Q: The target is the Lin1244/Lin1753 domain-containing protein from Atopobiaceae.

Target sequence: MGDVEELARGPLMWFPHDADAASDPKCRRLIRSMGAAGYGRFWLLCEALASEVGHALPALTANDWENLAVTLDMEDGEEASEFVAELCAIGLVDVLDGAISSARMNGNAVRVGRKRAAGRKGGKAKADNASSTAKALP

Starting nanobody, numbered sequentially: EVQLVESGGGLVQAGGSLGLSCSASGLTVGFHPIGWYRQAPGKQREFVARISLRGSTNYADTVKGRFTISRDNAKNTVYLQMNSLKPEDTAVYYCSSDFGGKILYWGQGTLVTVSS

A model of the two together, with the target as the first chain:
């Protein structure tokens, strides 16, 4: 694993949320399909992805889905599975190799990984994005 | 590791019946839609049947009324009961798992031959 790639796996302490995110066509589809509650749960999922090492959440077994339901404040794993399936159909997340991921979150993680690697070369390397990348990529 | 393993293929006379099984490991079938596809020699793989998360079923027009898909969550297995078989049903039958409109996993396939 390369230095940037290794450091990109660490938890993100923050990520950008565009002020006009709700006007994005995919987010508009989500709001039409599942209302404001569905939109809020999408951001809960983004927060879970950002904080997870590797930025992916397991999505294969009944236990995986039940754990996700707790994270998203949903009633059960069936509801969580249906929610993620809808997000995939809209194009907001992917399920690959048995895990939920977000291309946008992964892009944020790579940008943070570059900042962490550059800080390491500068002799004052930081342990995570909260210490070195709070002002990372726009 | 996810595996989908088909069984039950074989040779059957036209008008006969055959039951296929798809045994899953590494995923829970009640949380992943499972489908059947088939591919005849020289043709494209085509949709046959699908069972959704909540158990609703969907069939290709060419098999509707003759084929039945069902699921046993306790055995982590999906079945395809094929009745009133015709020579044009001859194909390799594949079990699949999809999520969000994408097929994520395929089985190895099981050959069904319907003789006239």
């Amino acid at each position: 694993m390369g230095d940037v790639e290794e450091l990109a796996r660490g938890p993100l302490m923050w990520f950008p949320h565009d002020a006009d995110a709700a006007s994005d066509p995919k987010c508009r589809r989500l709001i039409r399909s599942m209302g404001a509650a569905g939109y809020g749960r999408f951001w809960l999922l983004c927060e879970a992805l950002a904080s997870e090492v590797g930025h992916a959440l397991p999505a294969l077994t009944a236990n995986d889905w039940e754990n996700l339901a707790v994270t998203l404040d949903m009633e059960d794993g069936e509801e969580a599975s249906e929610f993620v399936a809808e997000l995939c159909a809209i194009g907001l997340v992917d399920v690959l190799d048995g895990a939920i991921s977000s291309a946008r979150m992964n892009g944020n993680a790579v940008r943070v990984g570059r900042k962490r690697a550059a800080g390491r070369k500068g002799g004052k390397a930081k342990a995570d994005n909260a210490s070195s990348t709070a002002k990372a990529l726009p | 590791e996810v595996q989908l393993v088909e069984s039950g293929g074989g040779l059957v006379q036209a008008g006969g019946s055959l039951g296929l099984s798809c045994s899953a490991s590494g995923l829970t079938v009640g949380f992943h839609p499972i489908g059947w596809y088939r591919q005849a020699p020289g043709k494209q793989r085509e949709f046959v049947a699908r069972i959704s998360l909540r158990g609703s079923t969907n069939y290709a027009d060419t098999v509707k009324g003759r084929f039945t898909i069902s699921r046993d969550n306790a055995k982590n297995t999906v079945y395809l009961q094929m009745n009133s078989l015709k020579p044009e049903d001859t194909a390799v039958y594949y079990c699949s798992s999809d999520f969000g409109g994408k097929i994520l996993y395929w089985g190895q396939g099981t050959l069904v031959t319907v003789s006239s």

A: All structures and binding changes here are computed, not measured.

Q: What does Gly100→Ala do to predicted affinity?

A: It raises it. In CDR3, glycine only grazes the target's Ala85, Cys88 and Ala89, whereas alanine packs against the first two. The added methyl probably fills a small gap, outweighing binder Leu53's lost contact with target Ser81. This mutant becomes the baseline.

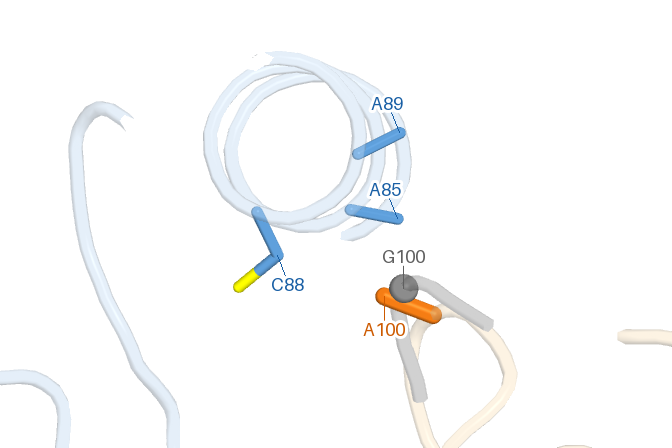
Gly100→Ala beside Ala85, Cys88 and Ala89, with the old side chain gray, the new orange and target residues blue. These views use one predicted model apiece and draw its polar contacts as dashes; the text goes by what most predictions agree on, which may be fewer bonds.

Q: Is Lys102→Arg a poorer predicted binder than the baseline?

A: No, an equivalent one. Lysine forms a salt bridge with target Asp94, while arginine only brushes Asp94 and Val95. Binder Arg54 also loses a bridge to target Glu78. Neither bridge seems essential, and the baseline stays.

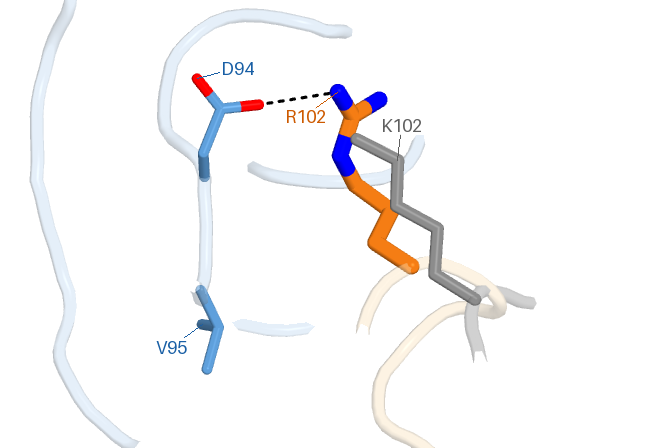
Lys102→Arg near target Asp94 and Val95.

Q: Is Phe31→Tyr/Phe99→Tyr/Ala100→Phe predicted to be better, worse or the same?

A: Far worse, with no reliable pose. In the baseline, Phe31 and Phe99 both lie against target Trp65, and Ala100 fits against the helix bearing Ala85 and Cys88. Enlarging all three may crowd the interface, but none can be blamed individually. The mutations are dropped.

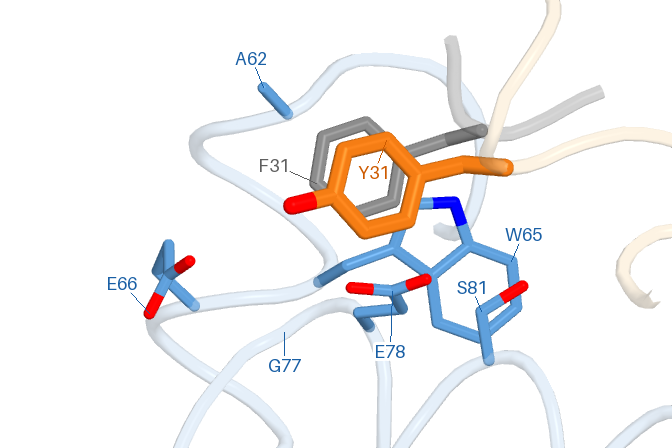
Phe31→Tyr with target Ala62, Trp65, Glu78 and Ser81.

Q: Is Val29→Ile/His32→Phe/Asn58→Asp predicted to strengthen or weaken binding?

A: To strengthen it greatly. In CDR1, His32 touches target Leu60 and hydrogen-bonds to the backbone of Ala59 and Leu60. Phenylalanine trades those bonds for packing on Leu60 and Trp65, plausibly suiting this hydrophobic patch. Positions 29 and 58 make no steady contact but could contribute indirectly. Although binder Arg54 loses its bridge to target Glu78, this is the new baseline.

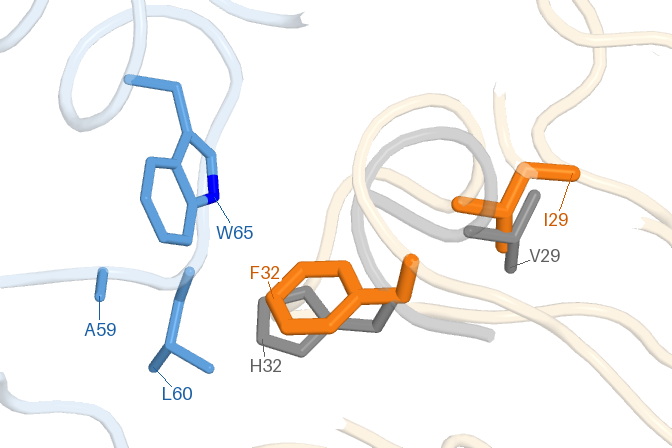
His32→Phe and Val29→Ile with target Ala59, Leu60 and Trp65.

Q: What consequence does Gly30→Lys/Phe31→Tyr/Leu53→Ser/Arg54→Lys have for predicted binding?

A: Essentially none. Lys30, like glycine, hardly reaches target Glu78. Tyr31 keeps phenylalanine's packing but not its backbone hydrogen bond to Ser81, and Lys54 preserves the salt bridge to Glu82. Ser53 gives up leucine's contacts with both glutamates, and binder Ala100 slips off target Ala85. The baseline stands.

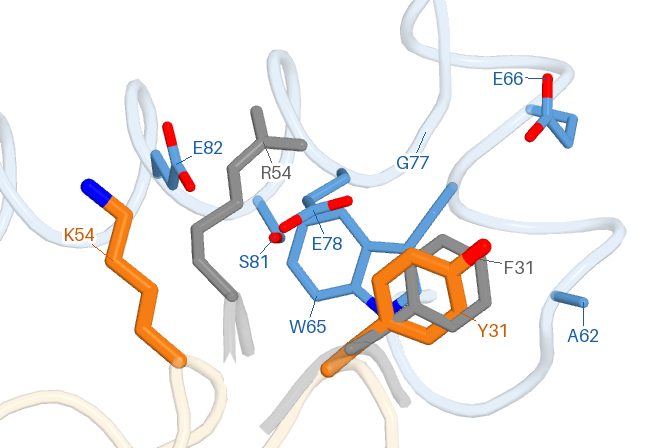
Phe31→Tyr and Arg54→Lys with target Trp65, Glu78, Ser81 and Glu82.

Q: What does Gly30→Arg/Pro33→Gly/Leu53→Ser/Gly101→Asp do to predicted affinity?

A: It raises it. Arg30 forms a salt bridge with target Glu78, while Ser53 withdraws a greasy side chain from Glu78 and Glu82. Positions 33 and 101 make no steady contact. Binder Phe99 gains packing on target Ser81 and Lys102 a bridge to Asp94, while Phe31 loses its Ser81 hydrogen bond and Phe32 its Trp65 contact. Better charge pairing may explain the gain, though no mutation is isolated. All four enter the baseline.

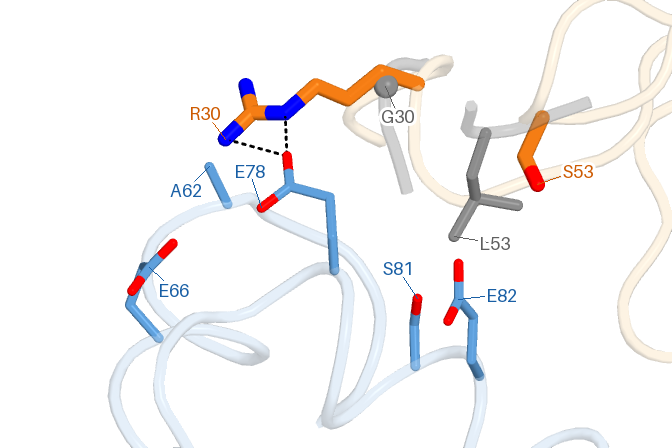
Gly30→Arg and Leu53→Ser with target Glu78, Ser81 and Glu82.

Q: Is Gly26→Glu/Phe31→Asn/Ala100→Gly a poorer predicted binder?

A: Yes, much poorer. Asn31 keeps target Trp65 and hydrogen-bonds to Ser81, but loses the ring's contacts with Ala62, Gly77 and Glu78. Gly100 gives up packing on Ala85, and position 26 still only skims Leu60 and Thr61. Lost nonpolar contact is the likely cost, and the baseline stays.

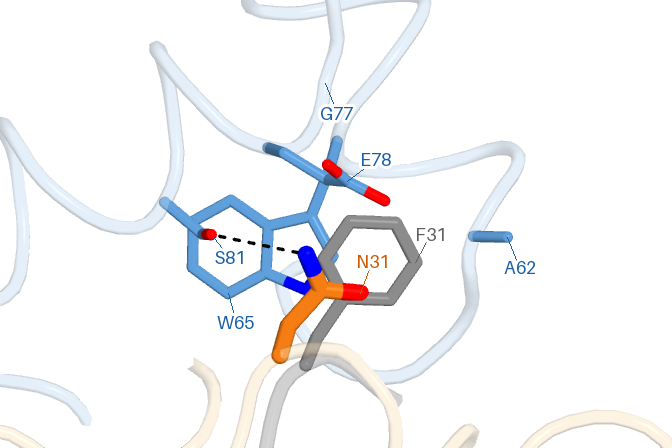
Phe31→Asn with target Ala62, Trp65, Gly77, Glu78 and Ser81.

Q: Is Phe99→Lys/Leu104→Phe/Tyr105→Phe predicted to be better, worse or the same?

A: Far worse. Lys99 hydrogen-bonds to target Ser81 but loses Val84 and Cys88, placing a charge among Trp65, Ala85 and Val95, which is probably costly. Phe104 keeps target Val95 and adds Gly98. Phe105 packs on Leu60, Asp97 and Gly98 but lacks tyrosine's hydrogen bond to the Gly98 backbone. None is kept.

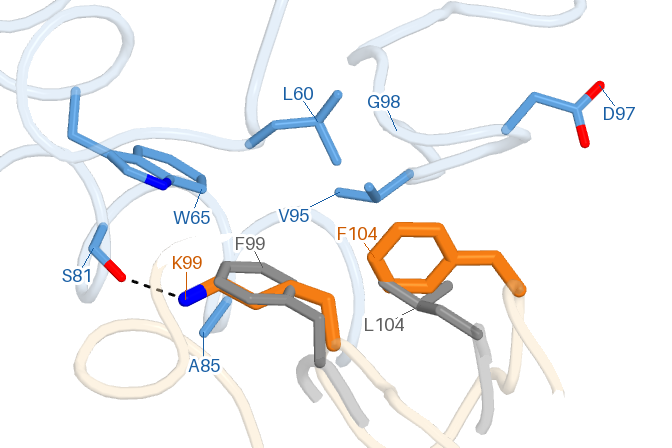
Phe99→Lys and Leu104→Phe with target Trp65, Ser81, Ala85, Val95 and Gly98.

Q: Is Arg30→Tyr/Phe99→Met/Tyr105→Arg predicted to strengthen or weaken binding?

A: To weaken it sharply. No trustworthy pose emerges, so the new contacts are unknown. The mutant removes the charge paired with target Glu78, the ring against Trp65 and Val95, and the tyrosine bonded to Gly98. Any of these could matter, and the baseline holds.

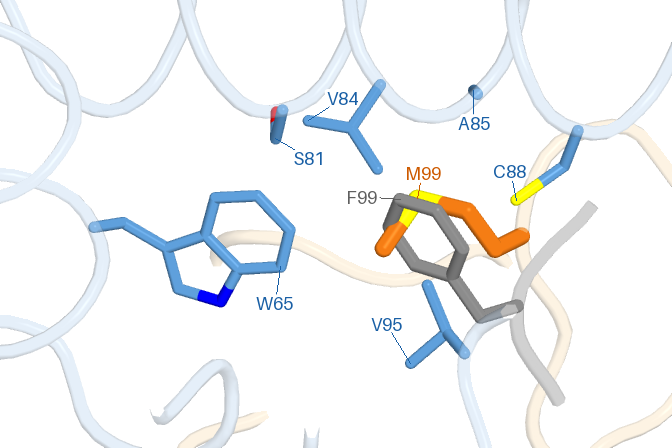
Phe99→Met with target Trp65, Val84, Ala85, Cys88 and Val95.

Q: What consequence does Phe32→Leu have for predicted binding?

A: It becomes much weaker. Phenylalanine rests on target Leu60, whereas leucine finds no steady contact. A new hydrogen bond from binder Tyr105 to the target's Asp97 backbone does not compensate. This single mutation suggests that hydrophobicity is not enough, and that the ring's reach or shape matters. Phe32 stays.

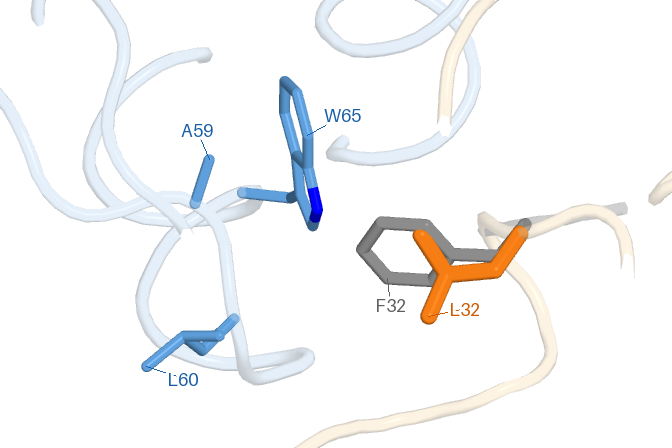
Phe32→Leu with target Ala59, Leu60 and Trp65.

Q: What does Gly26→Gln/Leu27→Ile/Arg30→Leu/Phe32→Asp do to predicted affinity?

A: It reduces it greatly, and the pose is uncertain. In the baseline, Leu27 and Phe32 pack on target Leu60, Gly26 lies at its edge, and Arg30 pairs with Glu78. Replacing the ring with an acid and removing that positive charge are both plausible causes. The mutant is discarded.

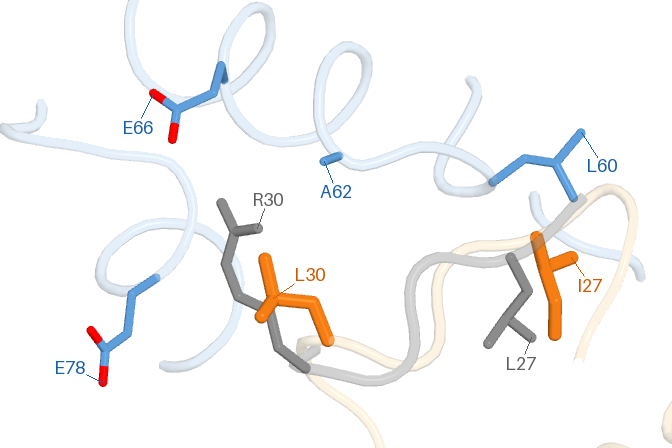
Arg30→Leu and Leu27→Ile with target Leu60, Ala62, Glu66 and Glu78.

Q: Is Gly26→His/Arg30→Leu/Leu104→Pro a poorer predicted binder?

A: Yes, far poorer, again without a dependable pose. Gly26 contributes little contact, but Leu30 cannot form arginine's bridge to target Glu78. Proline replaces the leucine resting on target Val95 and may distort the CDR3 backbone. The baseline remains.

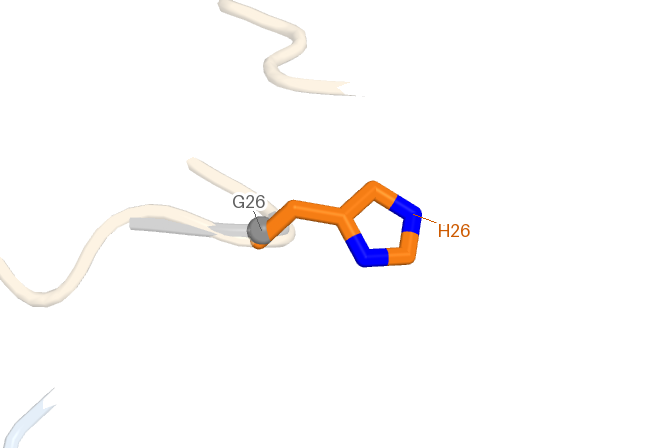
Gly26→His laid onto the baseline's pose, with no target residue close enough to draw.

Q: Is Arg30→Lys/Phe31→Tyr/Ser56→Ile predicted to be better, worse or the same?

A: About the same. Lys30 keeps the bridge to target Glu78 and also packs against it. Tyr31 retains Ala62, Trp65, Gly77 and Glu78, losing only Ser81, and position 56 has no steady contact either way. Keeping the charge and the ring appears sufficient, and the baseline is unchanged.

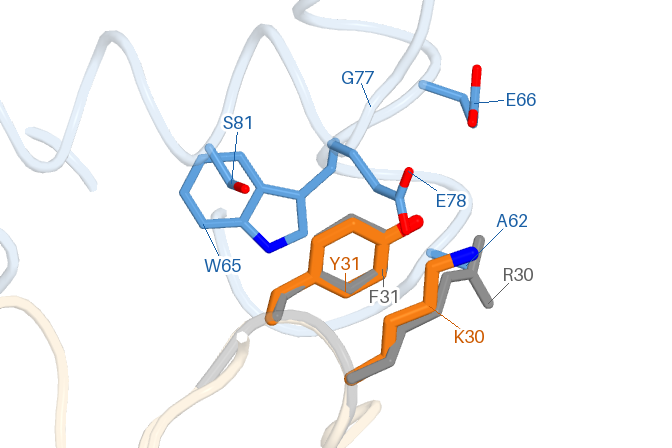
Phe31→Tyr and Arg30→Lys with target Ala62, Trp65, Glu78 and Ser81.

Q: Is Leu27→Ile/Arg30→Asn/Arg54→Asn predicted to strengthen or weaken binding?

A: To weaken it substantially. Ile27 still packs on target Leu60, but neither asparagine holds a contact, so the bridges to Glu78 and Glu82 both vanish. Binder Phe99 also loses target Ser81. Stripping two positive charges from beside this acidic helix is the likeliest cause. The mutations are not kept.

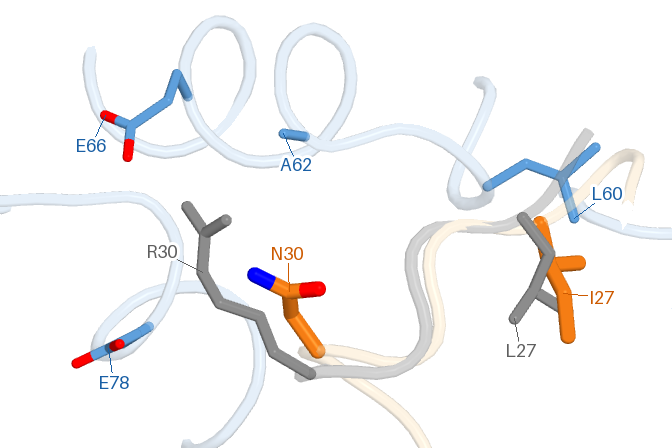
Arg30→Asn and Leu27→Ile with target Leu60, Ala62, Glu66 and Glu78.

Q: What consequence does Arg30→Lys/Asp58→Glu/Asp101→Arg have for predicted binding?

A: It stays about the same. Lys30 again pairs with target Glu78. Positions 58 and 101 make no steady contact before or after, which may be why even a charge reversal at 101 is tolerated. The baseline stays.

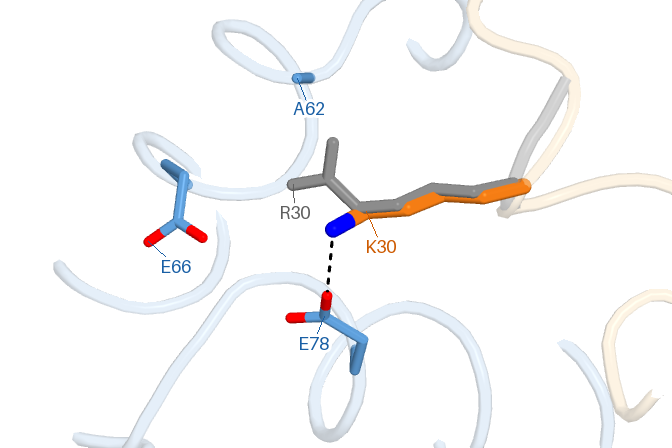
Arg30→Lys with target Ala62, Glu66 and Glu78.

Q: What does Arg30→Lys/Asp101→Arg/Lys102→Arg do to predicted affinity?

A: It leaves it about where it is. Lys30 holds the bridge to target Glu78, and Arg101 has no steady partner. Here Arg102 keeps the bridge to Asp94 and adds packing on Leu96, without evident benefit. The baseline is retained.

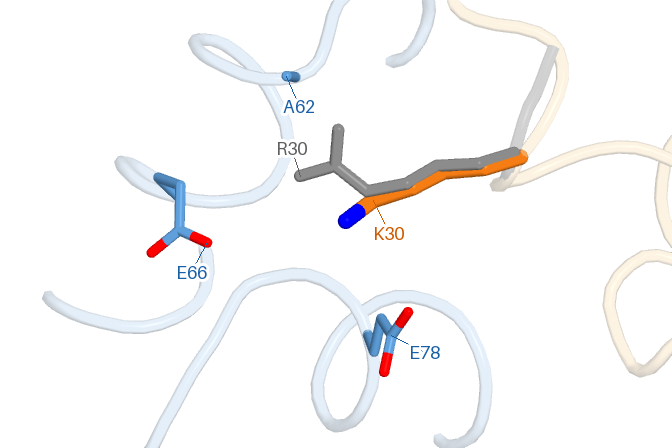
Arg30→Lys beside target Glu78, with Ala62 and Glu66.

Q: Which design is best overall?

A: The one carrying Val29→Ile/Gly30→Arg/His32→Phe/Pro33→Gly/Leu53→Ser/Asn58→Asp/Gly100→Ala/Gly101→Asp. It is predicted to bind far better than the start, with a confidently modelled interface.

Its sequence: EVQLVESGGGLVQAGGSLGLSCSASGLTIRFFGIGWYRQAPGKQREFVARISSRGSTDYADTVKGRFTISRDNAKNTVYLQMNSLKPEDTAVYYCSSDFADKILYWGQGTLVTVSS

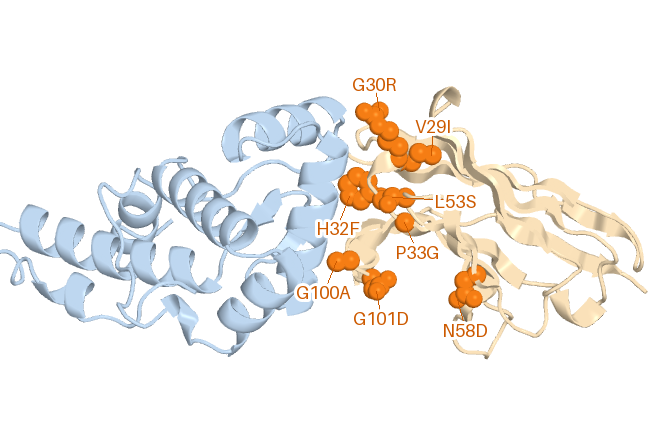
The final complex, with the target pale blue, the binder pale orange and side chains that differ from the start as orange spheres.

Q: What does this target want from a binder?

A: The predictions favor aromatic packing flanked by positive charges. That means phenylalanine at binder position 32 against target Leu60, phenylalanine or tyrosine at 31 against Ala62 and Trp65, and phenylalanine at 99 among Trp65, Val84, Ala85, Cys88 and Val95. Alanine is preferred to glycine at 100. Arginine or lysine suits 30 and 54, facing target Glu78 and Glu82, and either serves at 102, near Asp94.

Binder Val2, Leu27 and Tyr105 also surround target Leu60, and Leu104 covers Val95. Thr28 hydrogen-bonds to the target backbone at Leu60 and Ala62, as Tyr105 does at Gly98, though none of these residues is tested alone.

The predictions disfavor leucine at 32. Less certainly, since the mutations come in groups, they argue against small polar residues at 31, a charge at 32 or 99, bulk at 100, proline at 104, and removing the positive charges at 30 and 54.